# Designing a nanobody against an AsnC/Lrp ligand binding domain

The target was a transcription regulator AsnC/Lrp ligand binding domain-containing protein from Burkholderiaceae.

Target sequence: MGHGISAIVRIRTTHAQIKQCLSAFDAMPEIVEAHRITGEDCFMVRMVVAEMTQLEMAIDALARFGPVTTSVVLASYPPKTIRGSQP

Starting nanobody, numbered sequentially rather than by an antibody scheme: QVQLVESGGGLVQAGDSLRLSCAASGRTDSLHLMGWFRQAPGKERERVASILLKYDLTDYADSVKGRFTISRDNAKRTLYLQMNTLKPEDTAVYYCAATDTLLNLYWGQGTQVTVSS

This is the structural model for those sequences.
Amino acid sequence: MGHGISAIVRIRTTHAQIKQCLSAFDAMPEIVEAHRITGEDCFMVRMVVAEMTQLEMAIDALARFGPVTTSVVLASYPPKTIRGSQP
Amino acid sequence: QVQLVESGGGLVQAGDSLRLSCAASGRTDSLHLMGWFRQAPGKERERVASILLKYDLTDYADSVKGRFTISRDNAKRTLYLQMNTLKPEDTAVYYCAATDTLLNLYWGQGTQVTVSS
């Protein structure tokens, strides 16, 4: 069976914790993409899991770095390809 | 496959301590995230504590911060929950949970903790 639950998780952390936060992302197969972002939050990650309990556990692994905001993905729409972005 | 077996529950009085154990067997080298959950009668299961195994990064529910400590012994493949200053509201069945790098989720059978006033 495939993984049916996807979530976008934004994490606000401190400068001192950025390296450890990145190490945690590296150790977490639930995280399929990660971005350093501007604004109130420092990172945005996309998580994919099979069950909601796994999502809860993955989010909690990051909560030590600071407040997290989670949005469960209800639907995804096809991305557009930017002309000239292919190698 | 992974099996998780909890132990260490019991009946104690408010203010007492207990240490729960979760013995893991099977293909445990693929586990990356473990934790403890609890469920009181008539309530939703709630997160208690978690640990990301590679870096021993821990997190706790607010209701247990400062009182409970999650830890592990890699050689014995055992996860622990040290529960200090127990309160009647800590009464619940405590479950060990783990996820592997293929995102399979494993649960123990649970151990009862009862805290009397």

All structures and effects on binding described here were predicted by computation, and none was measured.

## The CDR2 and CDR3 contact surfaces

The first mutant, L52V+T101M, was predicted to be harmless but no better than the starting design, and was not kept. In the binder's CDR2, L52 had rested against target A24, A27 and M28, whereas the shorter valine only grazed A27 and A61. In CDR3, methionine met target P29 just as threonine had. The binder's H32 gained a contact with target M28, which may have offset the thinner packing at position 52.

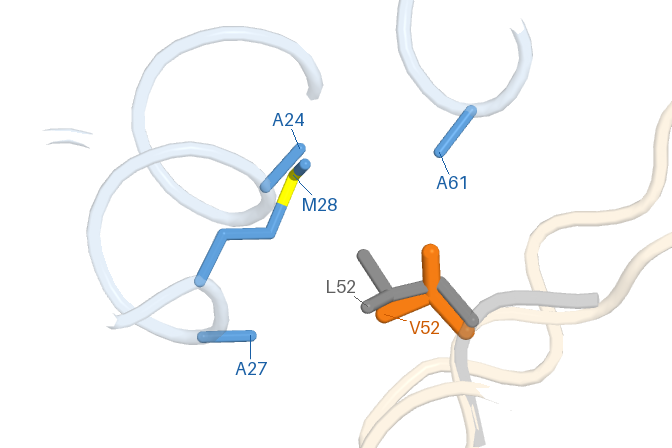
L52V beside target A24, A27, M28 and A61, with the old side chain in gray, the new one in orange and target residues in blue. In every panel, a dashed line is a polar contact in that particular model; the discussion ignores those that don't recur across predictions.

T99I+T101N was favored by the calculation and became the current lead. The binder's T99 had only brushed target E30 and Q54, but isoleucine settled against Q54 and M57 on a target helix. N101 kept the contact with target P29. Nonpolar packing against the methionine was the likeliest source of the gain, although neither mutation was tested alone.

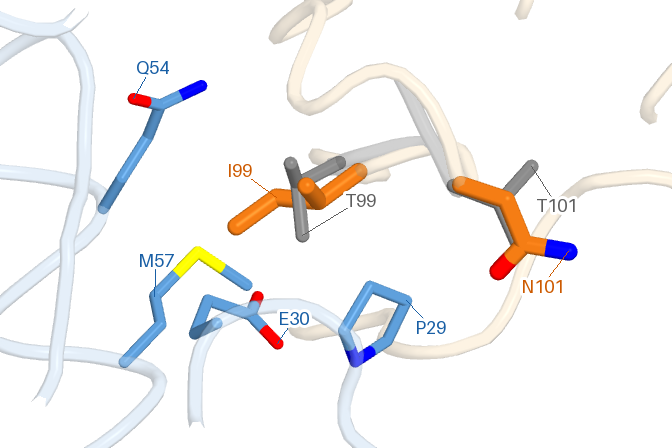
T99I+T101N with target P29, E30, Q54 and M57.

L57H+L105S came out far behind the current lead in the prediction. The binder's L57 had lain against target Q20, A24, R64 and F65, and its L105 against E51, T53 and Q54. With both leucines replaced by polar residues, the nanobody could not be placed reliably. Losing nonpolar surface at two separate sites may have been too much, but there were no dependable new contacts to test that idea.

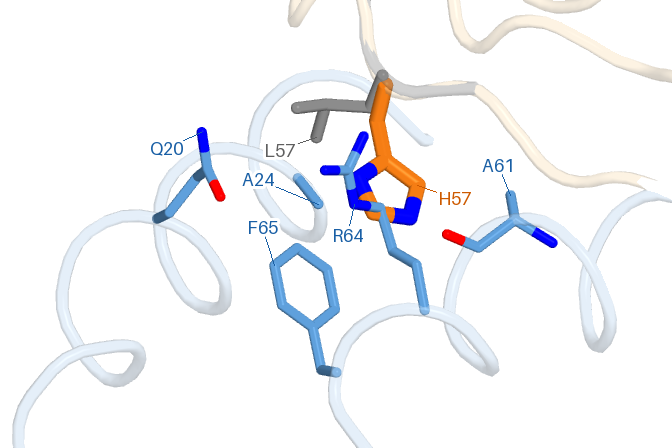
L57H, laid onto the earlier design's pose, with target Q20, A24, A61, R64 and F65.

L57D+I99S was strongly disfavored by the calculation. The binder's D57 formed a salt bridge with target R64 but lost the leucine's other partners. S99 hydrogen-bonded to target Q54 and no longer reached M57, which the binder's A97 also left. Elsewhere, binder R47 gained a salt bridge with target E56, while binder L33 and Y55 picked up target A58 and A24, respectively. These gains apparently did not repay the lost packing, perhaps because polar groups must shed water before they can pair.

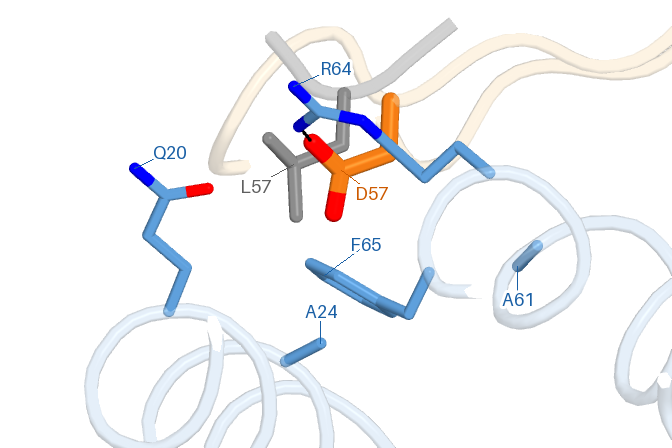
L57D with target Q20, A24, A61, R64 and F65.

Y55N+N104S was predicted to be very harmful. The binder's Y55 had covered target S23 and A27 on a second helix, whereas asparagine made only glancing contact with S23 and A24. Binder position 104 skimmed target Q54 both before and after. The visible change therefore lay at position 55, where a small amide seemed a poor cover for an alanine-rich surface, though N104S could also have contributed.

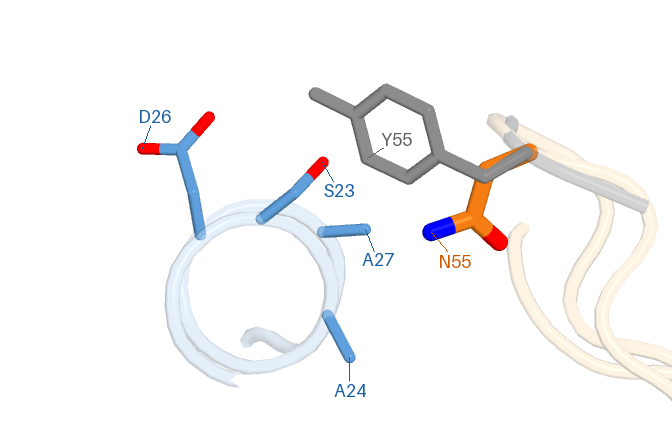
Y55N with target S23, A24, D26 and A27.

## Around target Q54 and the P29–E30 loop

The calculation strongly disfavored I99D+L105D, for which it found no reliable binding mode. The binder's I99 had leaned on target Q54 and M57, and its L105 on E51, T53 and Q54. Aspartates removed that nonpolar surface and would have brought negative charge close to target E30 and E51, so repulsion plausibly added to the cost.

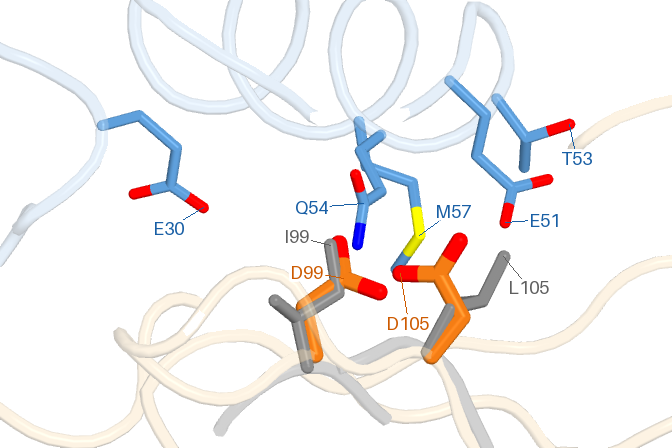
I99D+L105D, laid onto the earlier design's pose, with target E30, E51, T53, Q54 and M57.

I99T+L105T also came out far behind in the prediction, again with no dependable placement. These mutations replaced the same side chains around target Q54 without adding charge, so repulsion was not needed for the model to fail. The starting design had docked with T99, which suggested that threonine at binder position 105, alone or combined with the loss of isoleucine, was poorly accommodated.

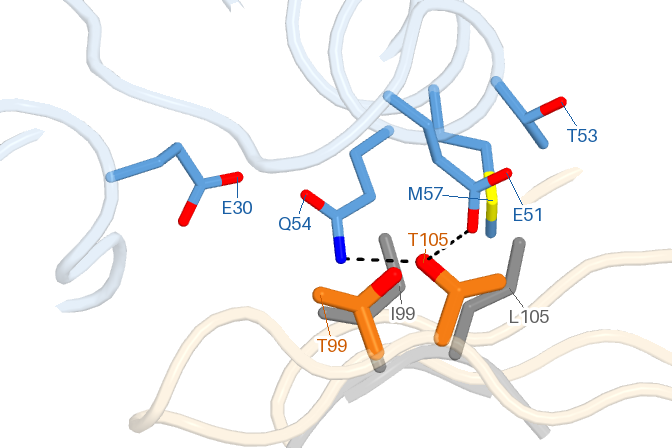
I99T+L105T with target E30, E51, T53, Q54 and M57.

H32E+L57R was predicted to be severely harmful, and its position on the target was uncertain. In CDR1, the binder's H32 had sat against target P29 and E30 and hydrogen-bonded to the latter. Glutamate there would have faced another carboxylate, while arginine in place of binder L57 would have approached target R64. Either pairing of like charges could have been responsible.

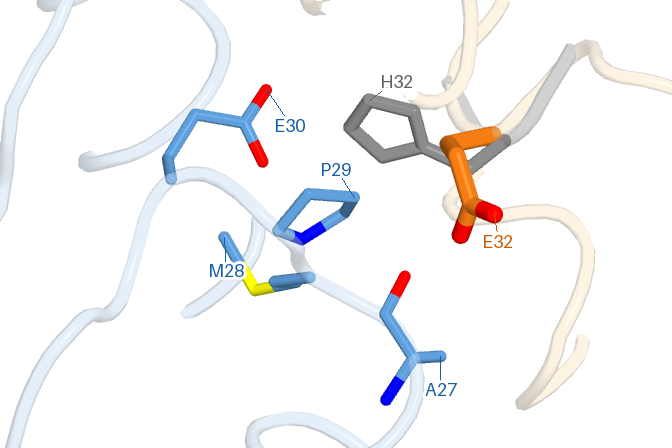
H32E, laid onto the earlier design's pose, with target A27, M28, P29 and E30.

L102R+L103N was disfavored by the calculation, though less severely. Binder position 102 had no consistent target partner as either residue. At position 103, asparagine kept the backbone hydrogen bond to target Q54 and added a bond to the backbone of V48, but gave up the leucine's packing against E30. The binder's L105 also lost target E51. The new hydrogen bond seemed a poor exchange for that packing, although an indirect effect of the arginine could not be excluded.

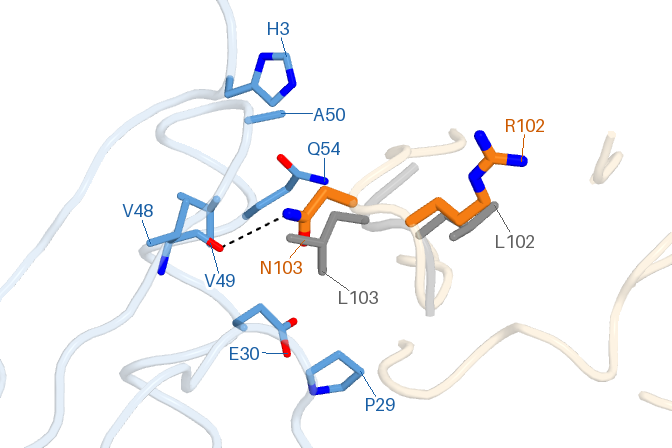
L102R+L103N with target H3, P29, E30, V48, V49, A50 and Q54.

## The two target helices and their adjoining loops

Y55L+L105S came out ahead in the prediction and became the current lead, retaining I99 and N101. The binder's L55 lay against target S23 and A24, where tyrosine had met S23 and A27. S105 replaced the leucine's packing with hydrogen bonds to target E51 and Q54, both well suited to a hydroxyl. The gain came even though binder K54 lost its salt bridge with target D26 and binder A97 lost target M57. L105S had earlier fared badly alongside L57H, so its effect could not be read apart from its partner.

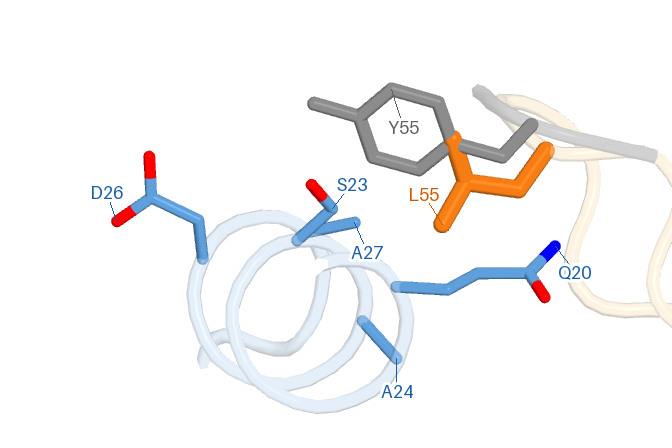
Y55L with target Q20, S23, A24, D26 and A27.

Against this lead, L33V+N101V was predicted to be very harmful. The binder's V33 still reached target M57, but V101 barely met P29, against which asparagine had rested. In CDR2, L52 lost target A24 and A27 and L57 lost F65, while binder H32 and L55 gained target M28 and A27, respectively. Such scattered changes suggested that the β-branched valines had shifted the seating of the loops.

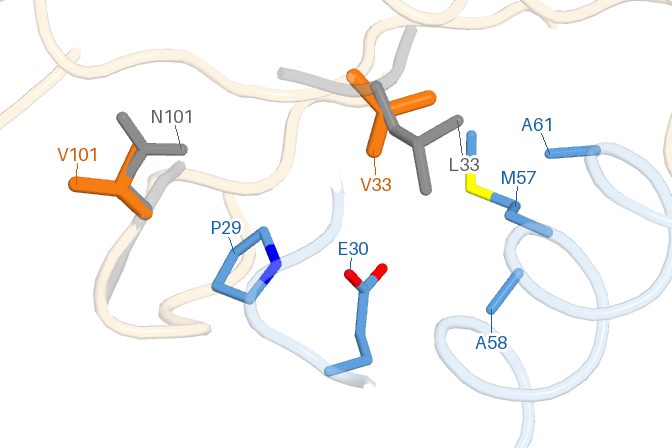
L33V+N101V with target P29, E30, M57, A58 and A61.

L33T+L103D fell far behind in the prediction and yielded no trustworthy complex. The binder's L33 had contacted target M57, and its L103 had lain against E30. Threonine offered the methionine less nonpolar surface, and aspartate would have set a negative charge beside the glutamate. Both were plausible liabilities, and this mutant did not separate them.

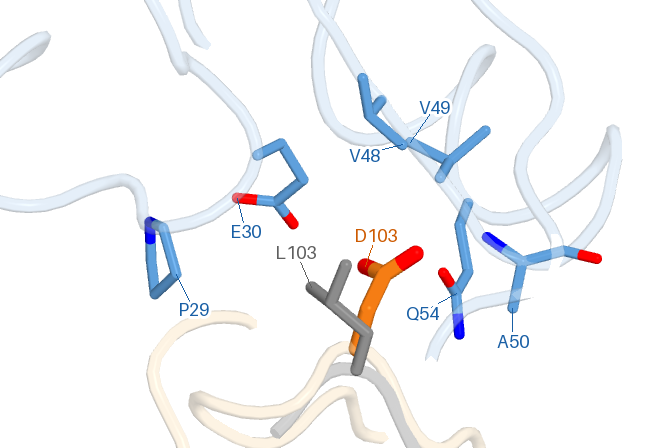
L103D, laid onto the earlier design's pose, with target P29, E30, V48, V49, A50 and Q54.

L57H+D59S was predicted to be helpful, and both mutations were carried into the current lead. The binder's D59 had sat close to the like-charged target D60, and serine kept the contact without the charge. H57 stayed against target R64 but lost the leucine's contact with F65. Relief of repulsion was the most natural explanation, though it was not isolated. This lead contained both L57H and L105S, the pair that had failed earlier, so their predicted effect evidently depended on the residues at binder positions 55 or 59.

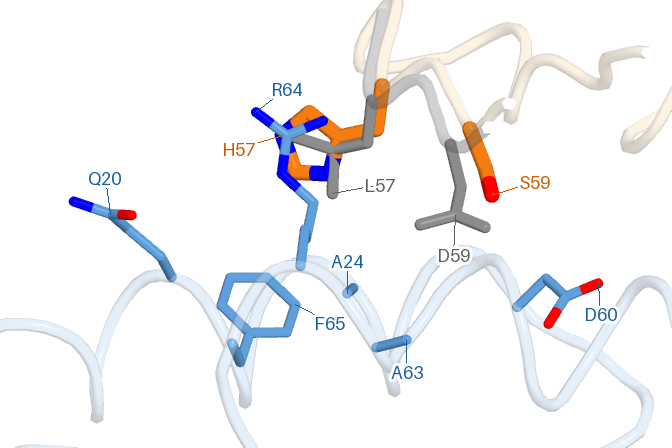
L57H+D59S with target Q20, A24, D60, A63, R64 and F65.

## The acidic residues of the target

S59D+L103E was strongly disfavored relative to the current lead and could not be docked with confidence. It restored the binder's negative charge beside target D60 and put another where L103 had met target E30. Earlier leads had docked with D59, which cast suspicion on E103 or on the combination. Every mutant that replaced L103 with a polar or acidic residue had fallen behind, though each carried a second mutation.

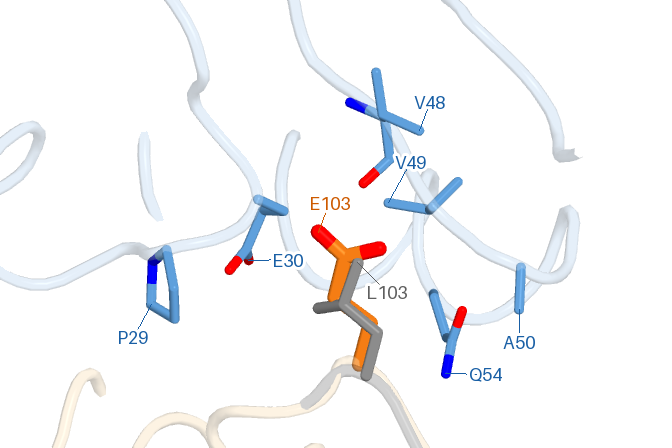
L103E with target P29, E30, V48, V49, A50 and Q54.

M34I+S105K was predicted to be highly harmful, leaving the binding mode unresolved. The binder's M34 had made only marginal contact with target M57, while S105 had hydrogen-bonded to E51 and Q54. Lysine might have been expected to pair with target E51, and the contacts did not explain the result. Its charge may have been hard to accommodate, or isoleucine may have disturbed the nanobody's core, into which position 34 usually points.

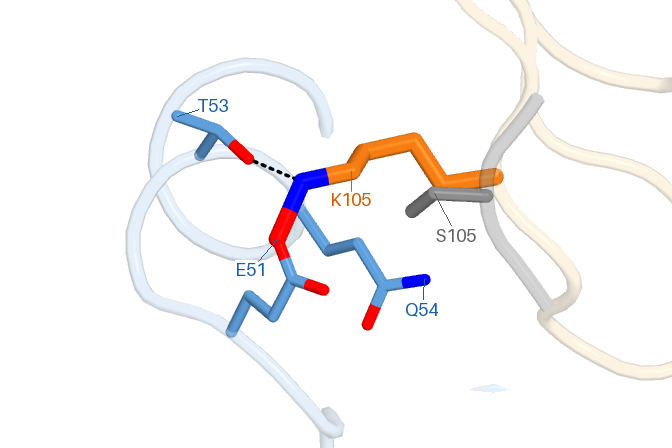
S105K with target E51, T53 and Q54.

N104D+S105M came out level in the prediction, so the current lead was retained. The binder's D104 skimmed target Q54 as asparagine had. M105 exchanged the serine's hydrogen bonds for packing against target E51, T53 and Q54, much like the original leucine, and binder L103 gained target P29. This site thus appeared able to accept either hydrogen bonding or nonpolar packing.

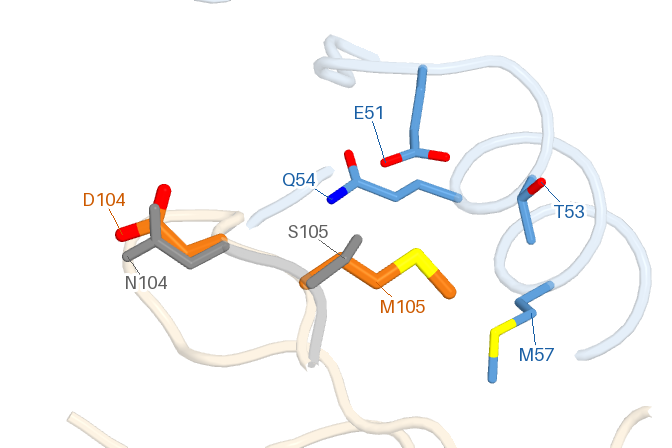
N104D+S105M with target E51, T53, Q54 and M57.

## The interface as a whole

The best design carried Y55L+L57H+D59S+T99I+T101N+L105S. It came out far ahead of the starting nanobody in the prediction, with a confidently modelled interface.

Its sequence was: QVQLVESGGGLVQAGDSLRLSCAASGRTDSLHLMGWFRQAPGKERERVASILLKLDHTSYADSVKGRFTISRDNAKRTLYLQMNTLKPEDTAVYYCAAIDNLLNSYWGQGTQVTVSS

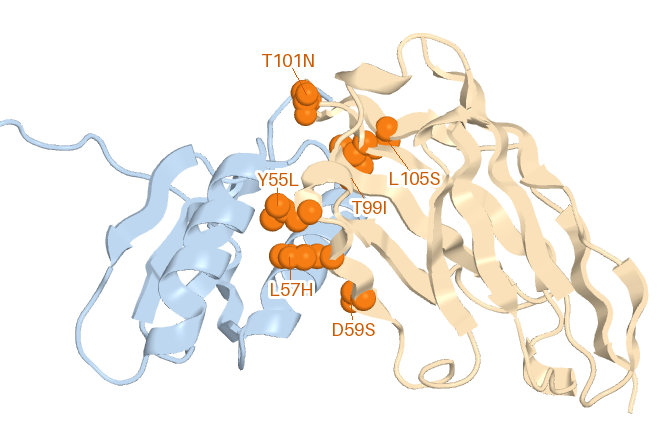
The whole final complex, with the target in pale blue, the binder in pale orange and the side chains that differ from the start as orange spheres.

Overall, the predictions favored nonpolar cover for the helix bearing target T53, Q54 and M57, supplied by binder L33 and I99 and the unvaried framework residues F37 and W107. On the other helix, target S23, A24 and A27 suited sizeable nonpolar side chains, with leucines at binder positions 52 and 55. Target P29 and E30 were served by binder H32, N101 and L103, the last also holding a backbone hydrogen bond to target Q54.

At the polar sites, the predictions favored a small neutral residue at binder position 59 beside target D60, which already formed a salt bridge with binder R47. Position 57 accepted leucine or, in a suitable background, histidine against target R64. Position 105 accepted serine, leucine or methionine near target E51 and Q54, whereas mutants with aspartate, threonine or lysine there fell far behind.

The calculation generally disfavored acidic side chains facing target E30, E51 or D60, and mutants that shortened binder L33 or made positions 55, 99 or 103 more polar. Because mutations always came in pairs, these preferences were inferences, but a new hydrogen bond or salt bridge did not by itself ensure better predicted binding.